# Exploring mutations in a minibinder for a DUF4160 protein

The target is a bacterial DUF4160 domain-containing protein.

Target sequence: MPIYLRTAGYKIYFWSNERGEAIHFHVTKGDPSKNDTKIWVLSNGSFKLAHNKGKVPAKDLSRIFSAMQSYYFDFINFWKTYHSAEVQFYN

Starting binder sequence: GPSSAELAARDAADLYDWLKKKDPKGYEAVRRALRHYPMRGSARDYLRLFKWLRRKTKELIKKAKDPKALREFRRQLRKLIRKWRRRLRREAQ

Computed backbone of the complex, before any changes:
């Protein structure tokens, strides 16, 4: 599974077999798991928490979103290049 | 099909990818600047982003040892600004 960014001890990654899904990333400090917190990358330049089953503290989410904002277009390009397809957005 | 915001996001992402490959230092400076830009809203907000990026890039050109890629990046931003100004004007009619 590709890990794009590490920030504040967290890995921001996606699962390698998600071609055709709307662009999203998962966040965890530990080993990647299916219940890791999920974040949508929105077409309007922002991020939306899909769920927080990984129980990332609110202050850490705020720091993660801030760091992710500077990489917004890189997330799009990384997803697009990995899946060899144009990015679809949740909304 | 894709919304105007999605198309604008793709245009911006493509130009970003080009800069990253051509001038990694210039790319990093632009990427860091984007951290503080409040990205919210519609395709009109992308037009505002392109204008803001053009201004930021002008500042970076003055500091760069080799500004060739940043000058081309700014030129492409001007093209995107023209494209999206026209498109949004037509969509408002």
């Amino acid at each position: 599974m590709p890990i794009y960014l590490r920030t504040a001890g967290y890995k921001i990654y996606f699962w390698s077999n998600e071609r055709g899904e709307a662009i999203h990333f998962h966040v965890t400090k530990g080993d990647p798991s299916k219940n890791d917190t999920k974040i949508w990358v929105l077409s309007n330049g922002s991020f939306k928490l899909a769920h927080n089953k990984g129980k990332v503290p609110a202050k850490d989410l705020s720091r993660i979103f801030s760091a992710m904002q500077s990489y917004y277009f890189d997330f799009i390009n990384f997803w697009k290049t990995y899946h060899s397809a144009e990015v679809q957005f949740y909304n | 099909g894709p919304s105007s915001a999605e198309l604008a996001a793709r245009d911006a992402a493509d130009l970003y990818d080009w800069l990253k490959k051509k001038d990694p230092k210039g790319y990093e400076a632009v990427r860091r600047a984007l951290r503080h830009y409040p990205m919210r809203g519609s395709a009109r907000d992308y037009l505002r982003l392109f204008k803001w990026l053009r201004r930021k890039t002008k500042e970076l050109i003055k500091k760069a040892k080799d500004p060739k890629a940043l000058r081309e990046f700014r030129r492409q931003l001007r093209k995107l600004i023209r494209k999206w100004r026209r498109r949004l004007r037509r969509e408002a009619q």

None of these binders has been made or tested, so every structure and binding outcome here is a computed prediction.

## Y16M/R31I

Does binding survive Y16M/R31I intact?

Prediction: Yes, about intact. In the parent sequence, binder Tyr16 lies against target Phe73, and Arg31 hydrogen-bonds to target Ser70 and Tyr71. The mutant shifts its pose: Ile31 meets target Phe73 and Asp74, Met16 grazes target Asn77, and the first helix trades some contacts for others. The gains may offset the losses. Neither mutation is kept.

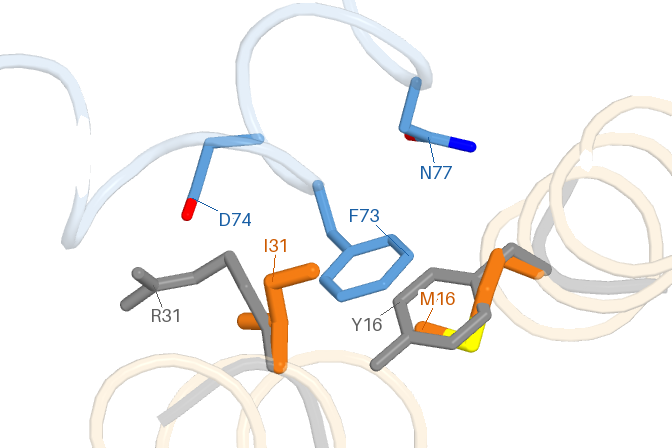
Y16M/R31I near target Phe73, Asp74 and Asn77, with the old binder laid onto the new pose; old side chains are gray, new ones orange and target residues blue. In every panel, a dashed line is a polar contact in that particular model; the text follows the consensus of the predictions, so the two can differ.

## Y46H

How does the Y46H mutant compare with the parent sequence in affinity?

Prediction: It outperforms the parent. In a binder loop, Tyr46 hydrogen-bonds to target Ser43 and Tyr72 and touches Phe73, whereas His46 only brushes Ser43. Meanwhile, binder Glu6 gains a hydrogen bond to the backbone of target Phe89, and binder Ala9 settles against target Ser43 and Phe89. The smaller ring may let the first helix seat better. Y46H joins the parent sequence.

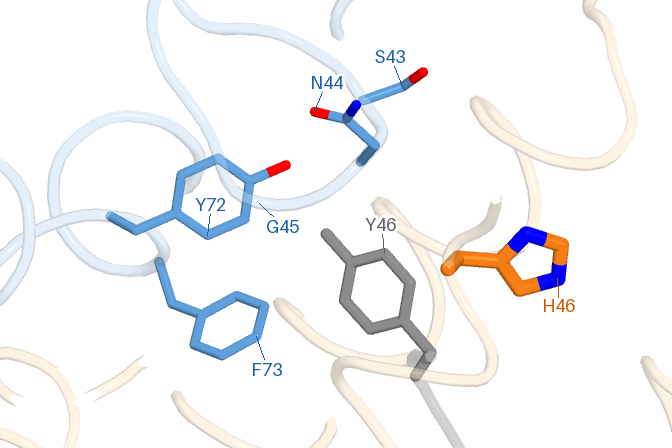
Y46H beside target Ser43, Tyr72 and Phe73.

## A13R

Would A13R be worth keeping for binding?

Prediction: No, binding declines sharply. Ala13, in the binder's first helix, rests on target Ile76, and its backbone hydrogen-bonds to target Asn77. The mutant has no reliable bound position, probably because such a close approach leaves no room for arginine.

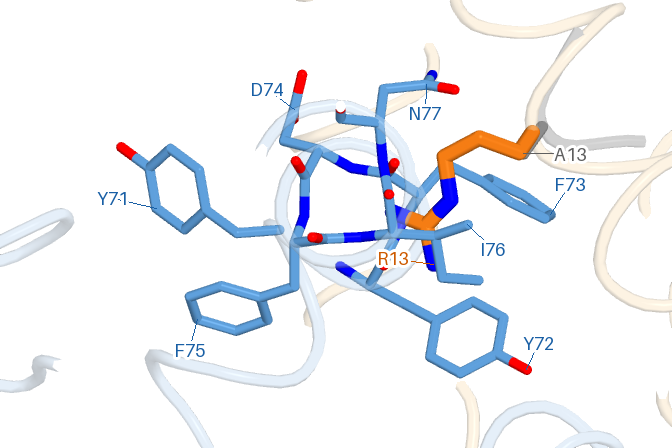
A13R laid onto the parent's pose, near target Phe73, Ile76 and Asn77.

## R31Q/L34K

True or false: relative to the parent sequence, R31Q/L34K favors binding.

Prediction: False; it strongly disfavors binding. In the binder's second helix, Arg31 engages target Ser70 and Tyr71, while Leu34 covers target Ser70 and Phe73. The mutant cannot be placed with confidence. Glutamine shortens one side chain and lysine puts a charge on a hydrophobic contact, so either could be responsible.

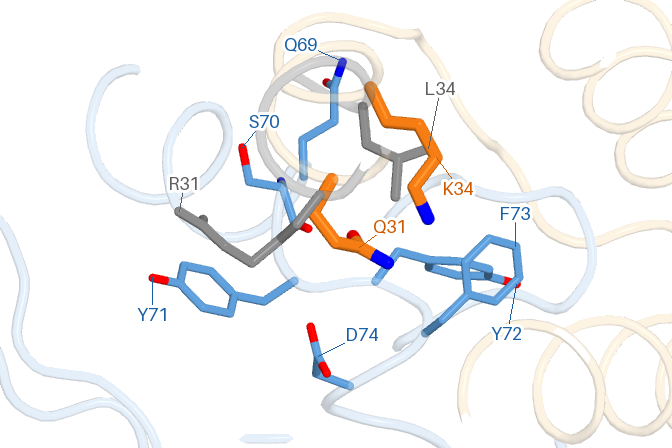
R31Q/L34K laid onto the parent's pose, near target Ser70, Tyr71 and Phe73.

## A9S

Does binding come through A9S intact?

Prediction: No, it weakens greatly. Ala9, in the binder's first helix, fits against target Ser43 and Phe89. Serine hydrogen-bonds to target Tyr72 instead, and binder Leu49 loses contact with that tyrosine. Burying a hydroxyl means stripping away its water, and the new bond may not repay that cost and the lost packing.

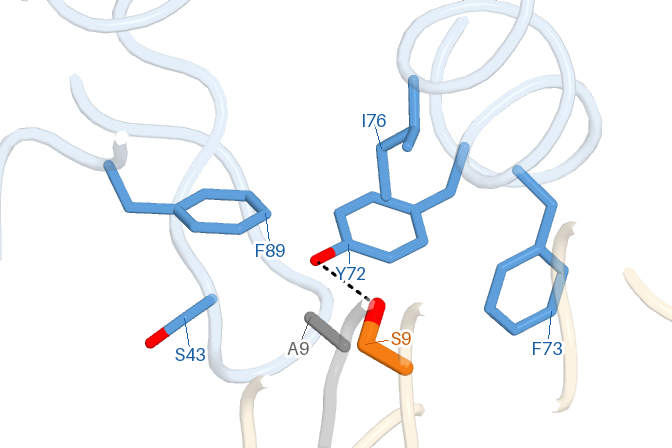
A9S among target Ser43, Tyr72 and Phe89.

## A5L

How does the affinity of the A5L mutant compare with the parent's?

Prediction: It matches closely. Near the start of the binder's first helix, Ala5 hardly reaches target Ser43, while leucine makes fuller contact. Extra hydrophobic bulk against a small polar residue seems to offer little, and the parent sequence keeps alanine.

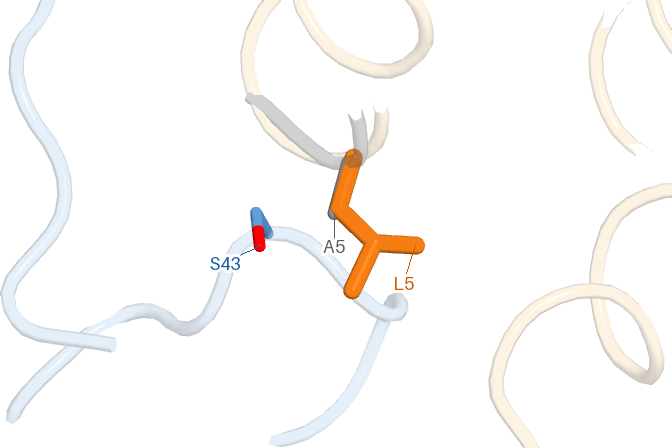
A5L next to target Ser43.

## D14S/D17I

If D14S/D17I were adopted, would it help binding?

Prediction: No, binding falls steeply. On the binder's first helix, Asp14 forms a salt bridge with target Lys80, and Asp17 leans on target Asn77. No dependable complex emerges for the mutant. Losing acidic groups beside this polar patch is a plausible cause, though the two mutations cannot be separated here.

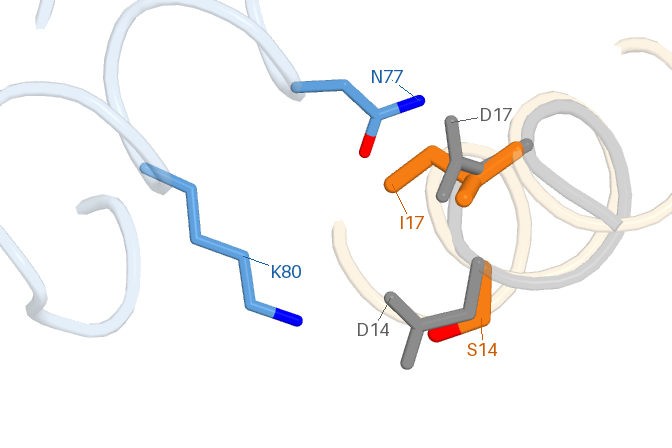
D14S/D17I laid onto the parent's pose, near target Asn77 and Lys80.

## R31E

True or false: R31E strengthens binding to the target.

Prediction: False; it weakens binding severely, leaving the pose uncertain. Binder Arg31 lies along target Ser70 and Tyr71 and hydrogen-bonds to the tyrosine. Glutamate is shorter and would bring a negative charge near target Asp74, which may repel it.

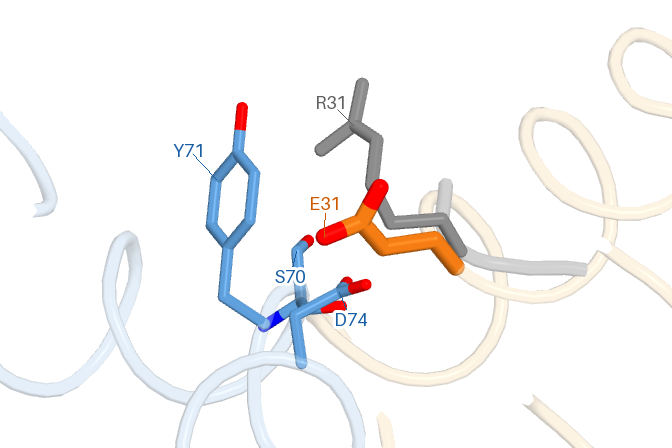
R31E laid onto the parent's pose, near target Ser70, Tyr71 and Asp74.

## E6F/A13R

Does binding withstand E6F/A13R?

Prediction: No, it is much weaker, with no convincing pose. Phenylalanine's side chain cannot reproduce the hydrogen bond from binder Glu6 to the backbone of target Phe89. However, A13R alone already does comparable damage, so this mutant says little about E6F.

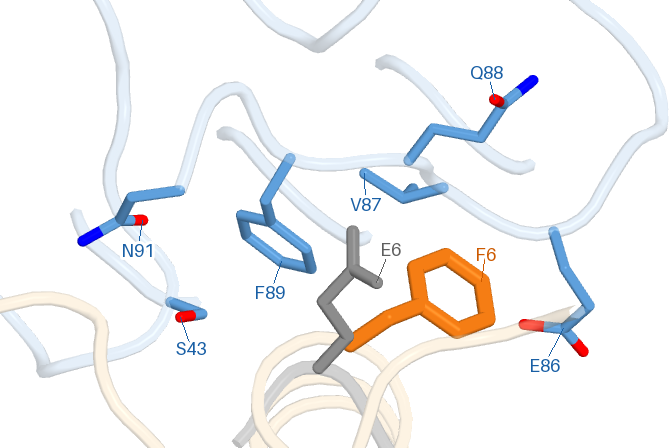
E6F laid onto the parent's pose, near target Ser43, Gln88 and Phe89.

## L34V

How does the L34V mutant measure up to the parent sequence in affinity?

Prediction: It falls far short. Binder Leu34 nestles against target Ser70 and Phe73, with its backbone hydrogen-bonded to target Gln69. With valine, the binder finds no trustworthy placement. Although still hydrophobic, valine is shorter and less suited to helices, so reach and shape probably matter here.

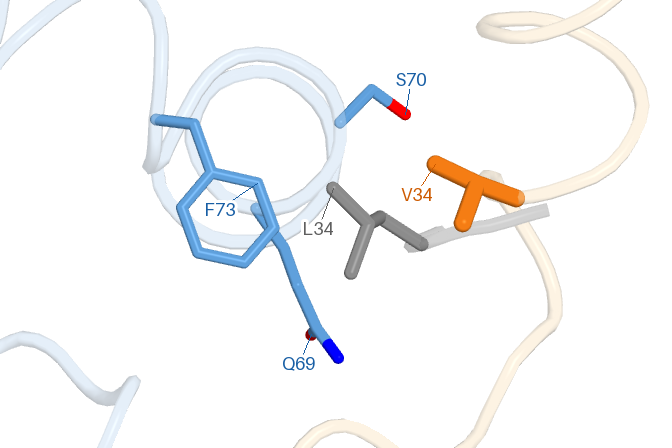
L34V beside target Gln69, Ser70 and Phe73.

## D17T

Is D17T worth adopting for binding?

Prediction: No, binding declines. Binder Asp17 rests against target Asn77, and threonine turns that contact into a hydrogen bond. The contacts do not explain the decline, though the lost negative charge may matter.

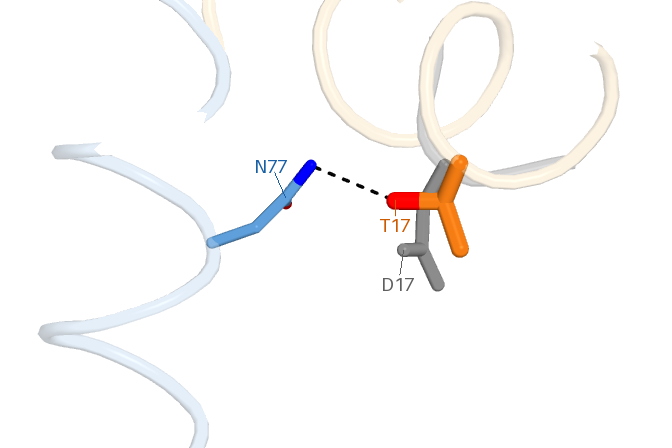
D17T next to target Asn77.

## R31I/Y37L

True or false: R31I/Y37L binds better than the parent sequence.

Prediction: False; it binds far worse, and its placement is unresolved. Isoleucine cannot make the side-chain hydrogen bond from binder Arg31 to target Tyr71. Binder Tyr37, in a loop, bonds to target Gln69 through its backbone, which leucine could also do. That makes R31I the likelier cause, without isolating it.

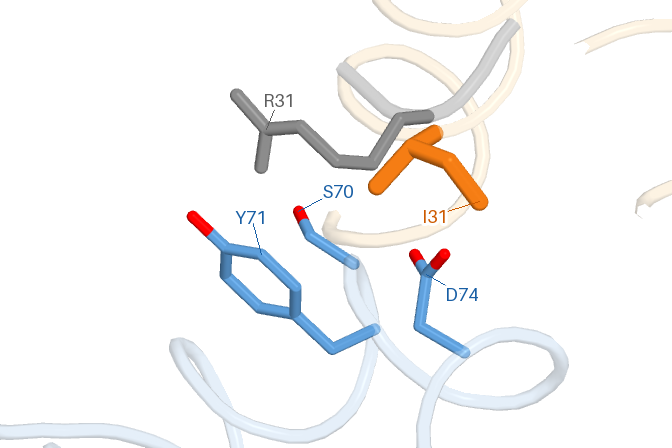
R31I laid onto the parent's pose, near target Ser70, Tyr71 and Asp74.

## Y37L

Does binding survive Y37L alone?

Prediction: Yes, and it improves. Binder Leu37 retains the backbone hydrogen bond to target Gln69, while binder Leu49 loses its contact with target Tyr72. These contacts do not account for the gain. Y37L joins Y46H in the parent sequence.

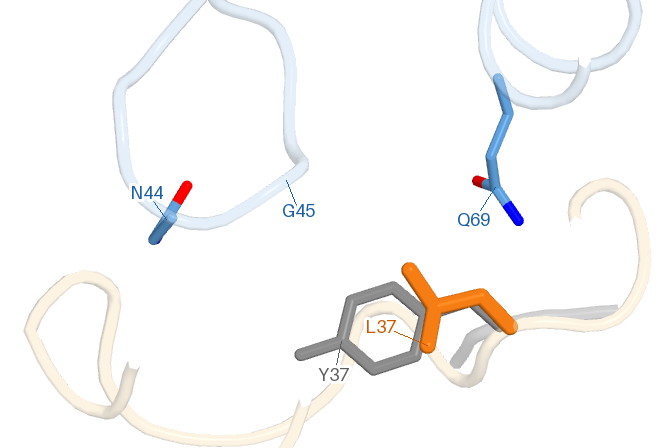
Y37L near target Asn44, Gly45 and Gln69.

## L37Y/R44E

How does L37Y/R44E compare with this parent sequence in affinity?

Prediction: It outperforms the parent. Binder position 37 returns to tyrosine, still bonded to target Gln69, and binder Leu49 regains target Tyr72. The mutant differs from the earlier Y46H parent only by R44E, which points to that mutation as the source of the gain. Neither arginine nor glutamate at this loop position touches the target steadily, so the effect may come through charge or loop shape. The parent sequence now carries Y46H/R44E.

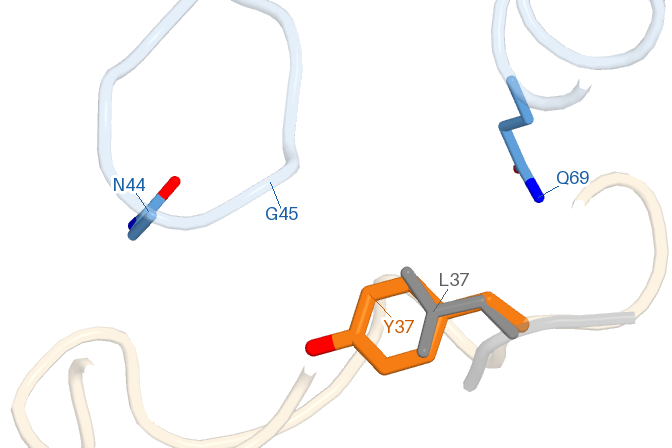
L37Y near target Asn44, Gly45 and Gln69.

## R31I

Would R31I on its own be worth keeping?

Prediction: No, binding drops sharply. Without binder Arg31 to hold target Ser70 and Tyr71, the model settles on no clear pose. Isoleucine is tolerated in Y16M/R31I, but that mutant has a different background and a shifted pose, so the tolerance appears to depend on context.

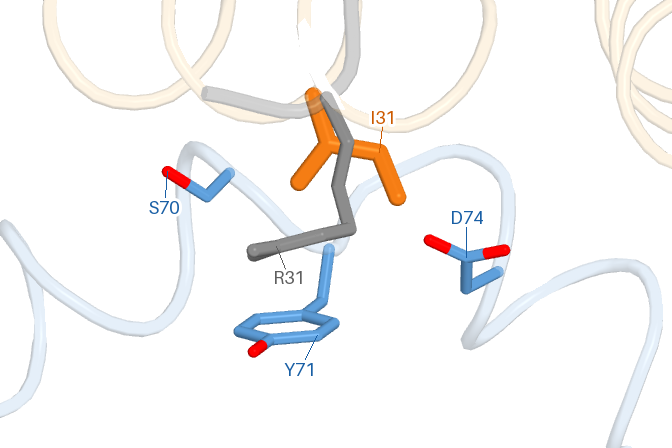
R31I laid onto the parent's pose, beside target Ser70, Tyr71 and Asp74.

## R10E/D14Y

True or false: R10E/D14Y favors binding.

Prediction: False; it heavily disfavors binding. In the binder's first helix, Arg10 and Asp14 form salt bridges with target Glu86 and Lys80, respectively. Binder Glu10 keeps a hydrogen bond to the backbone of target Val87 and pairs with Lys80, but sits close to the like-charged Glu86. Binder Tyr14 merely skims target Asn77. The new salt bridge apparently cannot replace the original charge pairing.

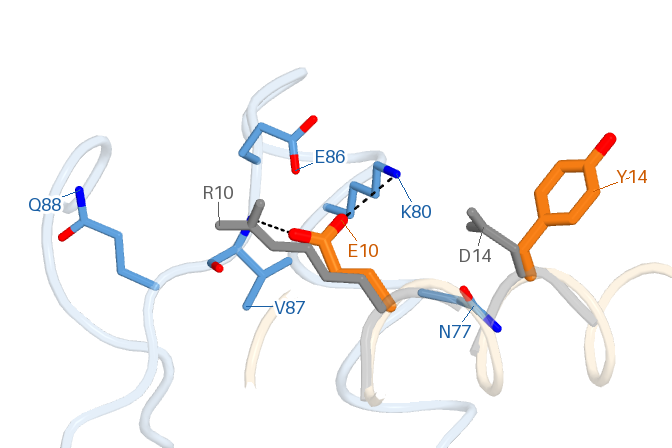
R10E/D14Y among target Asn77, Lys80, Glu86 and Val87.

## A13R on the Y46H/R44E parent

Does binding survive A13R with R44E present?

Prediction: No, it again weakens greatly. The close fit of binder Ala13 against target Ile76 and Asn77 gives way to an uncertain pose, consistent with arginine being too large in either background.

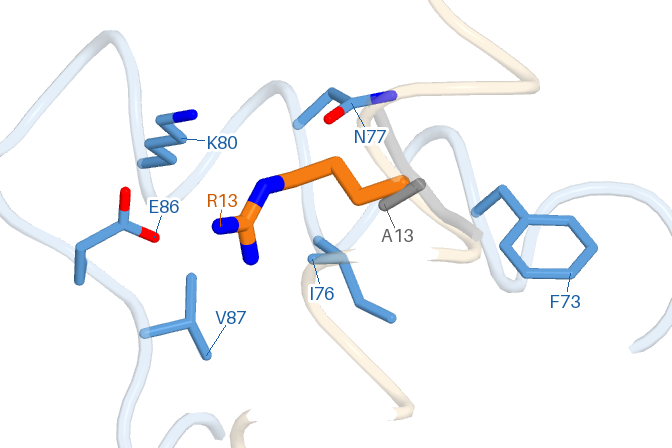
A13R laid onto the parent's pose, near target Ile76, Asn77 and Lys80.

## D14Y

Where does D14Y alone stand against the parent sequence in affinity?

Prediction: It falls far below the parent. The salt bridge from binder Asp14 to target Lys80 disappears, and tyrosine only grazes Lys80 and Asn77. Binder Met39 and His46 gain contacts, while Arg31 and Leu49 lose some. This single mutation suggests that the charge pair matters more than the added loop contacts.

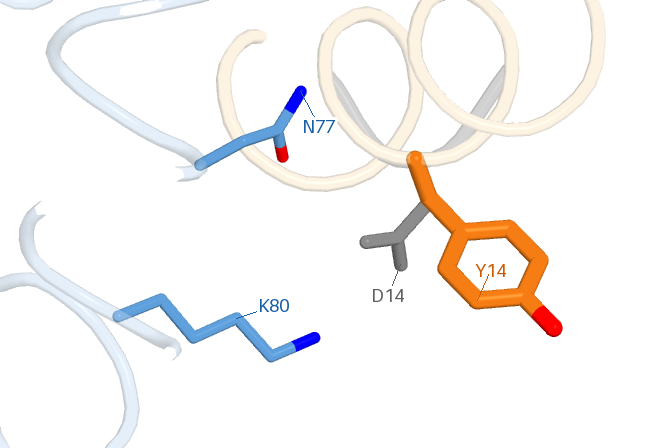
D14Y beside target Asn77 and Lys80.

## What this target wants from a binder

The best design carries Y46H/R44E and is predicted to bind far better than the starting sequence, with a confidently modelled interface.

Final binder sequence: GPSSAELAARDAADLYDWLKKKDPKGYEAVRRALRHYPMRGSAEDHLRLFKWLRRKTKELIKKAKDPKALREFRRQLRKLIRKWRRRLRREAQ

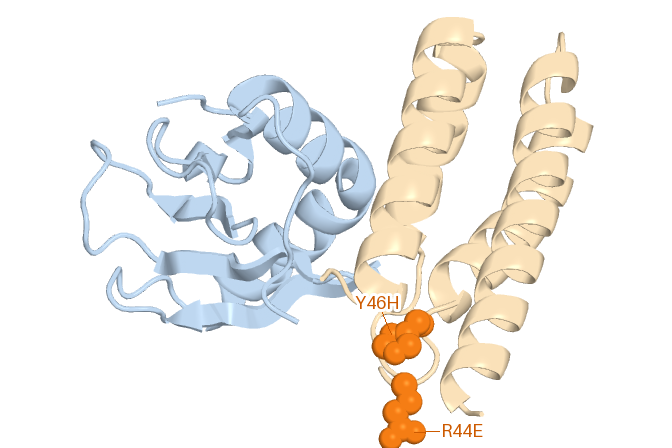
The final complex, with the target pale blue, the binder pale orange and the side chains changed by Y46H/R44E as orange spheres.

The predictions favor a hydrophobic surface around target Phe73, supplied by binder Ala12, Tyr16, Leu34, Leu49, Phe50 and Leu53. At binder position 34, leucine is much preferred to valine. Where the first helix approaches target Phe89 and Ile76, they favor alanine at binder positions 9 and 13, and argue against a hydroxyl at 9 or a long charged side chain at 13.

Around that core, the predictions favor matched polar partners: binder Arg10 with target Glu86, binder Asp14 with target Lys80, binder Asp17 with target Asn77, and binder Arg31 with target Ser70 and Tyr71. Removing or reversing these charges is best avoided, even in exchange for a new hydrogen bond or salt bridge. In the binder's loop, they favor histidine at 46 and glutamate at 44, although neither makes much direct contact with the target.